Designing a binder for the groove of a tRNA deaminase

Some binding sites are all grease and some are all charge. This one is both. A groove on the target is lined with aliphatic and aromatic side chains and floored by glycines, while several arginines sit around it. A binder has to fill the greasy part closely and still give those positive charges acceptable neighbours.

The target is tRNA(adenine(34)) deaminase from Natronomonas; enzymes of this family convert an adenosine in the tRNA anticodon to inosine. The structures and the outcomes below are all computed, and none of them comes from an assay.

Target: MPDFERFDHESHMAEAIDLAREAVDRGDRPFGSVLVVGDEVVMRESNRVLTEDDVRRHPELHLAYRALRELDAETRAEAVMYTSTEPCPMCSGGMRYAGFGRVVYSVGADEVVEFAGGEPATRASEILDCPVVGGVANEAGRAVHESFW

Starting binder, 94 residues: NRAASARIERRAERMADRLEEAYDSGEDFDIEDIIEDVLDEAEEEDDFDEDWAFELAFDFIDELAEFPFAEDELQEIYAELFRALLRRRERRAQ

Folding the sequences together gives this model.
Amino acid sequence: MPDFERFDHESHMAEAIDLAREAVDRGDRPFGSVLVVGDEVVMRESNRVLTEDDVRRHPELHLAYRALRELDAETRAEAVMYTSTEPCPMCSGGMRYAGFGRVVYSVGADEVVEFAGGEPATRASEILDCPVVGGVANEAGRAVHESFW
Amino acid sequence: NRAASARIERRAERMADRLEEAYDSGEDFDIEDIIEDVLDEAEEEDDFDEDWAFELAFDFIDELAEFPFAEDELQEIYAELFRALLRRRERRAQ
């Protein structure tokens, strides 16, 4: 059984936040994610929705897709998704289908409203059936949004 | 497998067509009922599996991207599709 509490959450989230910055530098929105197994990053994605003109290129959804193809169900259940911003409902649905063991985010959907406006999306914890933990490296995560919006 | 991929594509097109017809009618419709009906038809065709399910979801997302749905409506539709697929997988596992 993996001991998720012993994973280096801050380091993994810092990497996801760096990927969010890479997305912005490329011309995409400020989102990045890493998938971690056994405290090691096994997959990385940044948002490519705008530059690839493909709504499916949210990093969380794309990592769920890759994990379903590349990892067996037991390995996916031991994996942790670290993502710079709380997953939207589409991505939460896809990640639930992939069966990840935990989801960790930096910036919550309620905080995104402060930057982007609108109404907050359905929260990831209402869709996912695994533990969802927010607020990791929150100041660094928010900084990417502050510079983008 | 080309034959499996083509069947998946046609099912995604059918689901999108049904949602478009409901949307254009101006009448209230239940997204969950439409999704469940298309999935029932797919399961009768004896080729449902985990690879099929996610590929169907991906093709469906691609089909709807060009339609004039609001982004929050699309997010709800996509979340419900994944939820329906998960319920069916769980029932088969019992």

Two binder helices, the third and the fourth, do the work. On the third, F54 and F58 reach the target's L61 and Y65 region, E55 pairs with R69, and I61 lies against R56. On the fourth, Q75 and Y78 meet the target's M90, F82 rests on L61, G93 and G94, and L85, L86 and R89 gather around Y97. Each candidate below changes the template, meaning the best design so far.

The first candidate carries Y78R, on the fourth helix. Under Y78R, the predicted affinity of this binder does not move appreciably. Y78 lies against the target's M90, and R78 keeps that contact while also reaching V55. Elsewhere, the binder's E50 loses its contact with Y97. A long arginine can probably cover a methionine with its aliphatic stretch about as well as a tyrosine ring does. The template keeps Y78.

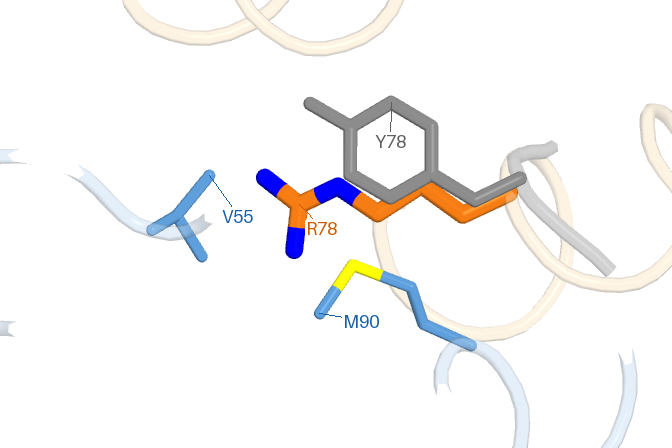
Close-up of Y78R, with the old side chain in gray, the new one in orange and the target's V55 and M90 in blue. Only one of the repeated predictions is pictured each time, with dashes for its possible hydrogen bonds; the text counts only contacts that most of the models share.

Next, consider L74A+E90R, both on the fourth helix. Relative to the template, the affinity of this binder for the target is predicted to be raised. Residue 74 has no steady target contact before or after. E90 has none either, but R90 forms a salt bridge with the target's D129, though it also sits near the like-charged R96. I61 gains M90, A65 gains V55 and E76 gains P89. The new salt bridge may help, but the two mutations arrive together and neither can take the credit. Both join the template.

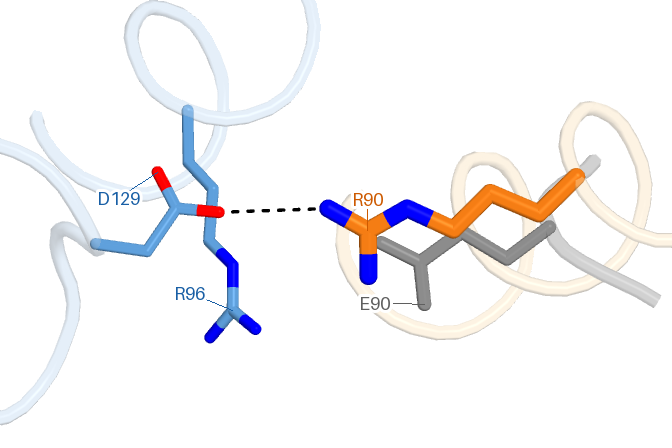
Close-up of E90R, with the target's R96 and D129.

The third helix is next, with F58L. Following F58L, this binder is predicted to bind the target more tightly. L58 keeps everything F58 had: packing on R56, L61 and Y65, and a hydrogen bond from the binder's backbone to R56. The difference appears next door, where F54 now also touches L61, A64 and G94. The smaller leucine probably leaves its neighbour more room. L58 enters the template.

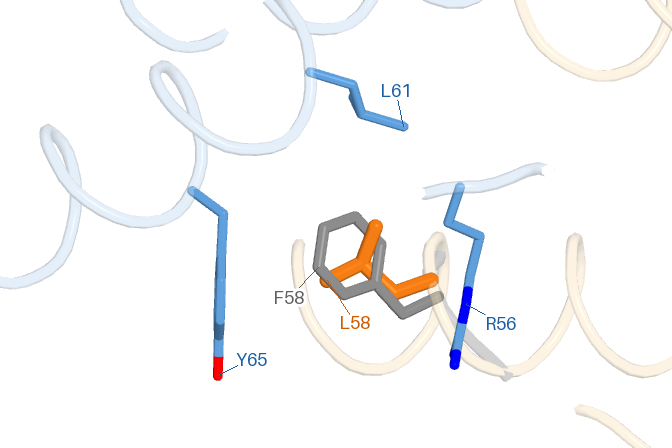
Close-up of F58L, with the target's R56, L61 and Y65.

Another candidate pairs I61K on the third helix with E76S on the fourth. Under I61K+E76S, the affinity of this binder is predicted to move sharply downward. I61 packs on R56 and M90; K61 gives up M90 and lies against D54 and R56. E76 packs on P89 and hydrogen-bonds to T122, and S76 does neither. Contacts from D62, A65 and Q75 disappear too. Lysine brings a positive charge up to R56, and serine is probably too short to reach T122, but the pair can't be separated. The template stays as it was.

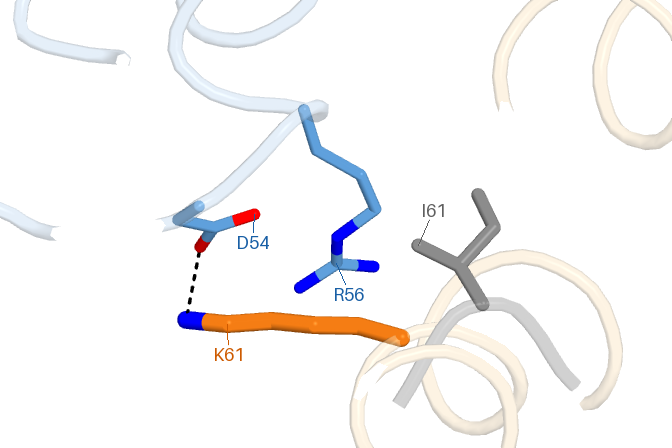
Close-up of I61K, with the old binder laid onto the new pose and the target's D54 and R56.

Four mutations come together in the next candidate: D62G, E76Q, Y78F and L85N. Consider D62G+E76Q+Y78F+L85N. Relative to the template, the affinity of this binder is predicted to be far lower. G62 only grazes R56, where D62 had packed. Q76 keeps the hydrogen bond to T122 but loses P89. F78 still covers M90, and N85 still touches Y97. E50 and E55 even gain polar contacts, with Y97 and R69. The loss probably owes something to placing a polar asparagine against an aromatic ring, but the four changes share the blame. None is kept.

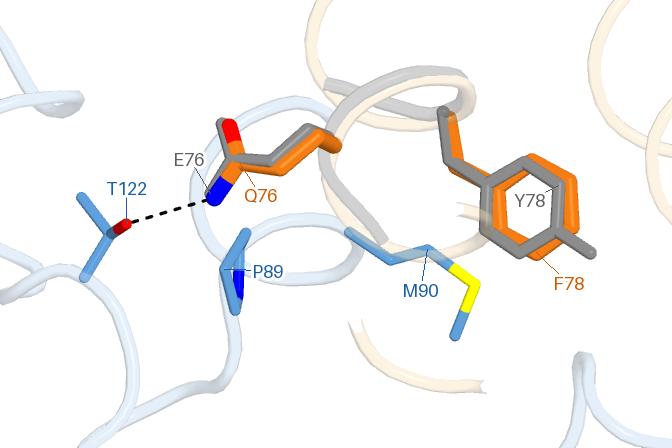
Close-up of E76Q and Y78F, with the target's P89, M90 and T122.

F82 sits over the glycine floor of the groove, and here it becomes leucine. Following F82L, this binder is predicted to bind the target far less tightly. F82 packs on L61, G93 and G94; L82 holds on to the two glycines but no longer reaches L61. Leucine is smaller and has no flat ring, so it probably leaves part of the groove unfilled. The template keeps F82.

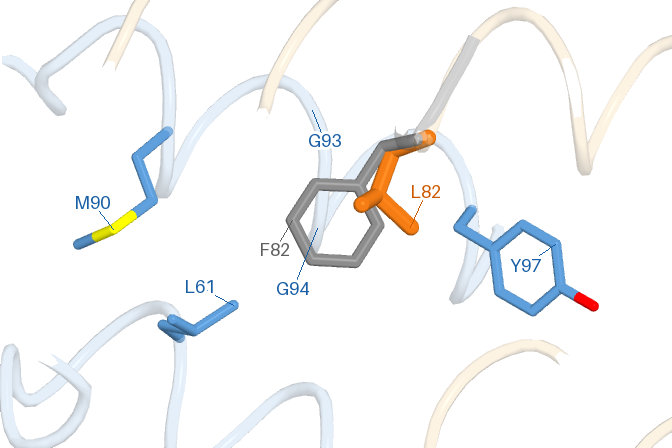
Close-up of F82L, with the target's L61, M90, G93, G94 and Y97.

The same position can also keep its ring and add a hydroxyl, as in F82Y. Under F82Y, the affinity of this binder is predicted to move steeply downward. Y82 retains all three contacts, with L61, G93 and G94, while nearby L86 loses its packing on Y97. With the ring still in place, the likeliest problem is the added polar group, which gains no hydrogen bond to the target in this greasy spot. F82 stays.

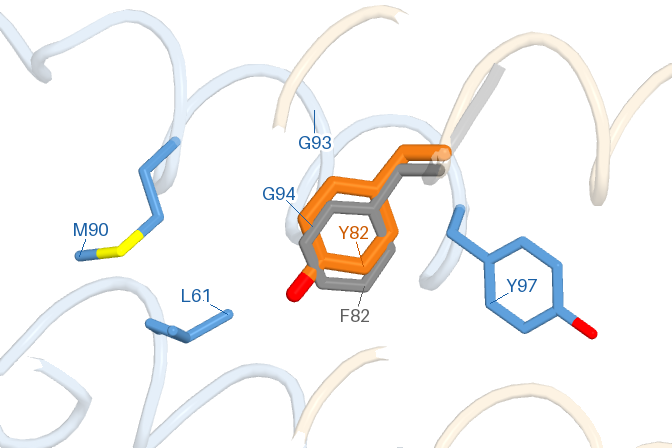
Close-up of F82Y, with the target's L61, M90, G93, G94 and Y97.

Back at the end of the fourth helix, one positive residue replaces another. Consider R90K. Relative to the template, the affinity of this binder for the target is predicted to be neither raised nor lowered to any real degree. R90 has its salt bridge with D129 and its like-charged neighbour R96. K90 still sits near R96 but loses the bridge. That suggests the salt bridge carries little weight in the prediction. The template keeps R90.

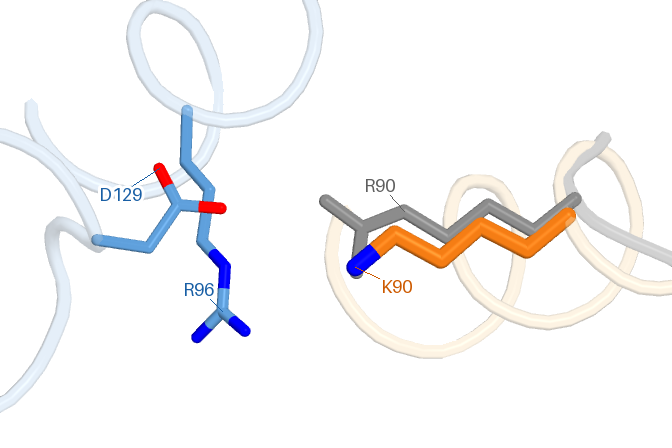
Close-up of R90K, with the target's R96 and D129.

One position along, R89V swaps a long charged side chain for a short greasy one. Following R89V, this binder is predicted to bind the target more tightly. R89 packs on Y97 and hydrogen-bonds to its backbone, but it also sits close to the like-charged R76. V89 merely grazes Y97. Meanwhile the binder's backbone at E50 and F54 gains hydrogen bonds to Y97, though F54 loses L61 and L85 loses Y97. Removing a positive charge from beside R76 probably outweighs the lost contacts. V89 joins the template.

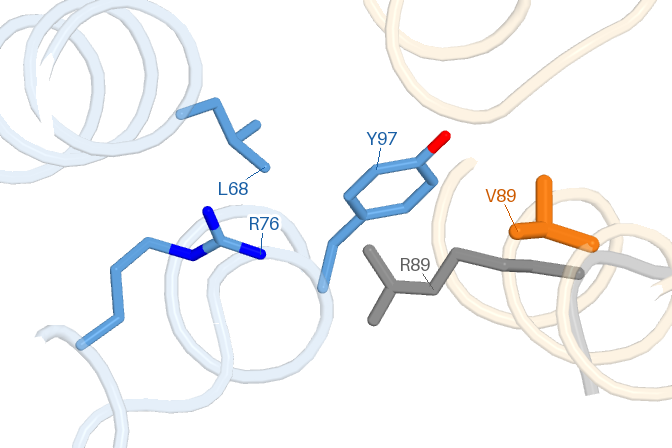
Close-up of R89V, with the target's L68, R76 and Y97.

F54 is the most deeply engaged residue of the third helix, and in this candidate it gains a hydroxyl. Under F54Y, the affinity of this binder is predicted to move downward. F54 packs on A64, Y65, L68, G94 and Y97. With tyrosine the whole binder settles differently: Y54 hydrogen-bonds to R96 and touches only R96 and Y97. E50 loses its salt bridge with R76, while D62 gains one with R56. A polar hydroxyl is probably a poor match for so greasy a pocket. F54 remains.

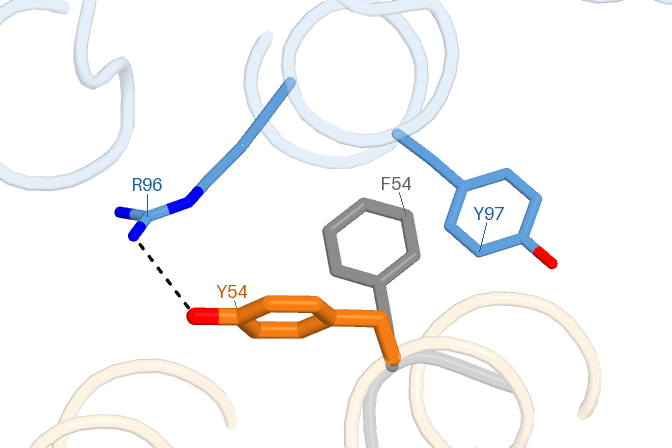
Close-up of F54Y, with the old binder laid onto the new pose and the target's R96 and Y97.

Tyrosine returns at 54 in a larger set: E50D, F54Y, E55D and A65Q. Consider E50D+F54Y+E55D+A65Q. Relative to the template, the affinity of this binder is predicted to be lowered. This time Y54 stays in the pocket and hydrogen-bonds to the backbone of L61. D50, however, loses L68 and R76 and hardly meets Y97. D55 keeps R69 but loses Y65, while Q65 adds a hydrogen bond to the backbone of V55. Aspartate is shorter than glutamate and probably falls short of these partners. Only F54Y has been seen alone, so the rest of the loss can't be divided. None of the four is kept.

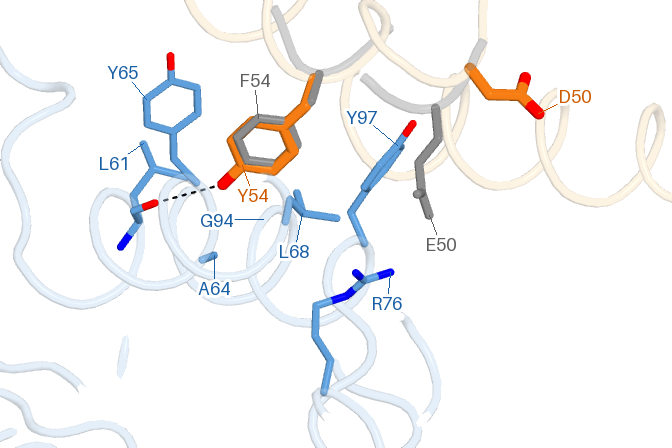
Close-up of F54Y and E50D, with the target's L61, A64, Y65, L68, R76, G94 and Y97.

E55 can also lose its side chain altogether. Following E55G, this binder is predicted to bind the target far less tightly. E55 hydrogen-bonds to Y65, packs on it and pairs with R69; G55 manages only a light touch on Y97. The binder shifts, and E50 trades its salt bridge with R76 for one with R96. Glycine has no side chain to offer Y65 or R69, which is probably reason enough. E55 stays.

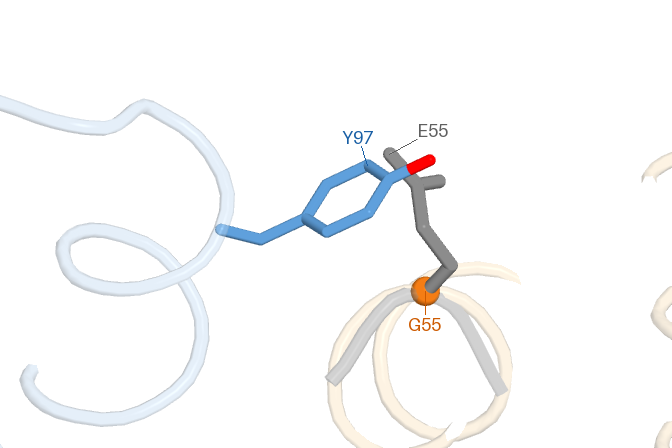
Close-up of E55G, with the old binder laid onto the new pose and the target's Y97.

A53 is a small residue that lies just within reach of Y97, and A53L makes it bulkier. Under A53L, the affinity of this binder is predicted to move far downward. L53 has no steady contact with the target at all. The binder shifts, E50 again exchanges R76 for R96, and F54 moves against G93 and R96. The larger side chain probably doesn't fit between the helix and the target. The template keeps A53.

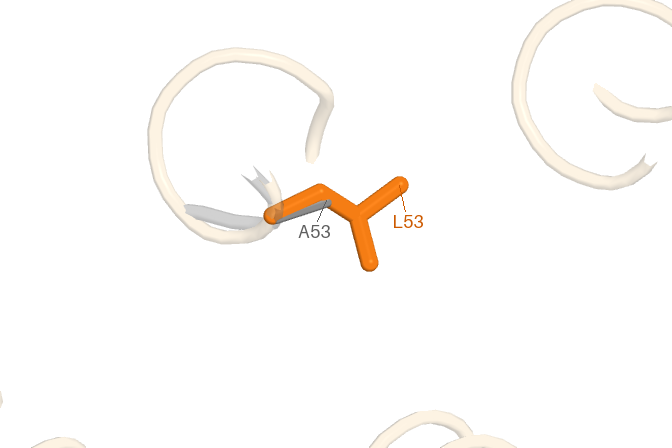
Close-up of A53L, with the old binder laid onto the new pose and no target residue close enough to be drawn.

The next candidate combines L19I, I31A, E44K and R83I, spread over three helices. Consider L19I+I31A+E44K+R83I. Relative to the template, the affinity of this binder for the target is predicted to be raised. Residues 19, 31 and 44 have no steady target contact before or after. R83 has none either, but I83 packs on R96. Around it, A53 and L85 now pack on Y97 and Q75 on M90, while F54 loses its backbone hydrogen bond to Y97. Beside the positive R96, a neutral side chain is probably easier to place than another arginine, though no single mutation can be credited. All four are carried forward.

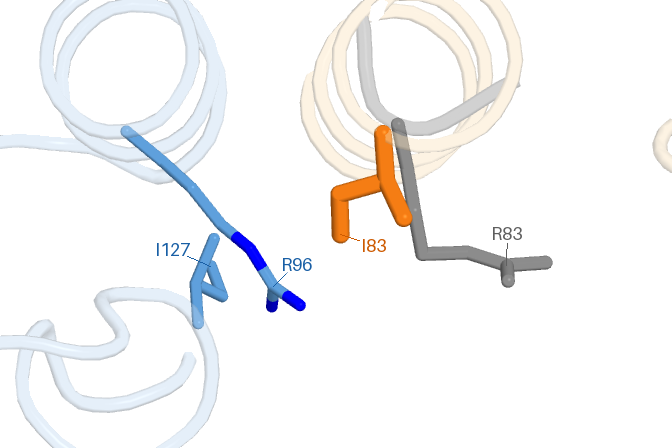
Close-up of R83I, with the target's R96 and I127.

R11Y and D46E both lie away from the interface, one on the first helix and one in a loop. Following R11Y+D46E, this binder is predicted to bind the target far less tightly. Neither position has a steady target contact before or after, yet the binder shifts. E50 loses L68, R76 and its backbone bond to Y97, while D62 gains a salt bridge with R56 and E71 one with R29. The contacts show what is lost but not why two distant mutations would cause it. Neither is kept.

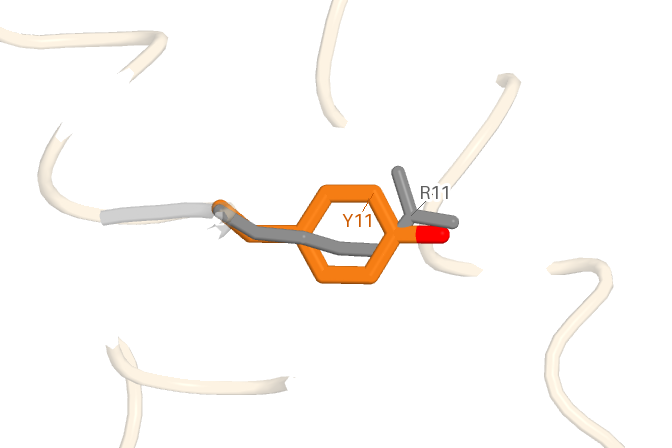
Close-up of R11Y, with the old binder laid onto the new pose and no target residue close enough to be drawn.

Leucine comes back at 53, now alongside Y78F. Under A53L+Y78F, the affinity of this binder is predicted to move far downward. A53 packs on Y97, while L53 barely meets it. F78 covers M90 just as Y78 does, and F54 gains L61. The drop fits what A53L does alone, again probably through its bulk, but what Y78F adds can't be read from this pair. The template keeps A53 and Y78.

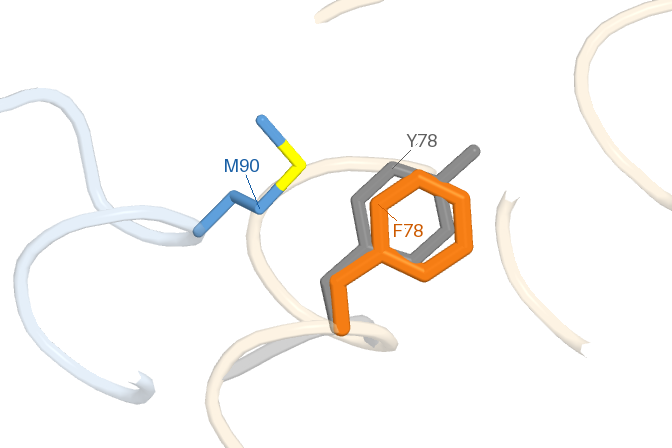
Close-up of Y78F, with the target's M90.

The best design overall is therefore the template that carries L19I, I31A, E44K, F58L, L74A, R83I, R89V and E90R. Its predicted affinity is far above that of the starting binder.

Final binder: NRAASARIERRAERMADRIEEAYDSGEDFDAEDIIEDVLDEAEKEDDFDEDWAFELALDFIDELAEFPFAEDEAQEIYAELFIALLRRVRRRAQ

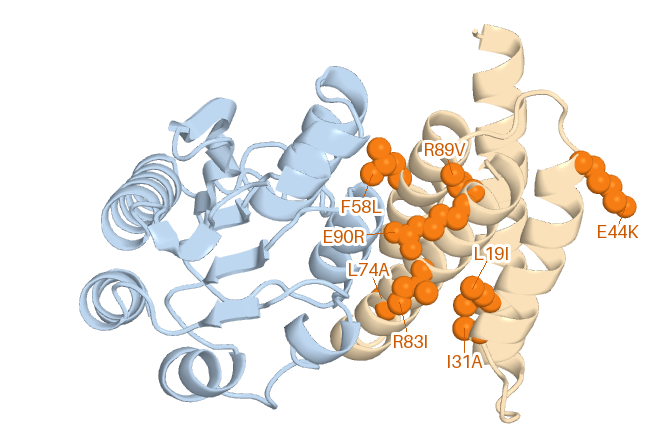
The whole final complex, with the target in pale blue, the binder in pale orange and the side chains that differ from the start as orange spheres.

What does this target want from a binder? The predictions favor an unadorned aromatic ring over the groove. Phenylalanine at 82 beats both leucine and tyrosine there, and phenylalanine at 54 beats tyrosine. Near those rings, smaller is better: leucine over phenylalanine at 58, and alanine over leucine at 53.

Around the arginines, the predictions favor acidic or neutral neighbours. Glutamate at 55 serves Y65 and R69 and loses badly to glycine's absence of a side chain. Glutamate at 50 faces R76, and its shorter cousin aspartate appears only in a losing group. Valine does better than arginine at 89, and isoleucine at 83 arrives with a group that improves the design. Positive charge isn't excluded everywhere, since arginine and lysine are about equal at 90.

Along the M90 edge the evidence is softer. Position 78 accepts tyrosine or arginine equally in the starting design. I61 and E76 look worth keeping, but their replacements were only tried in company. The things to avoid are a hydroxyl in the greasy pocket, bulk at 53 and the loss of the side chain at 55. Mutations far from the interface deserve care too, because a distant pair can coincide with a shifted pose and a large predicted loss.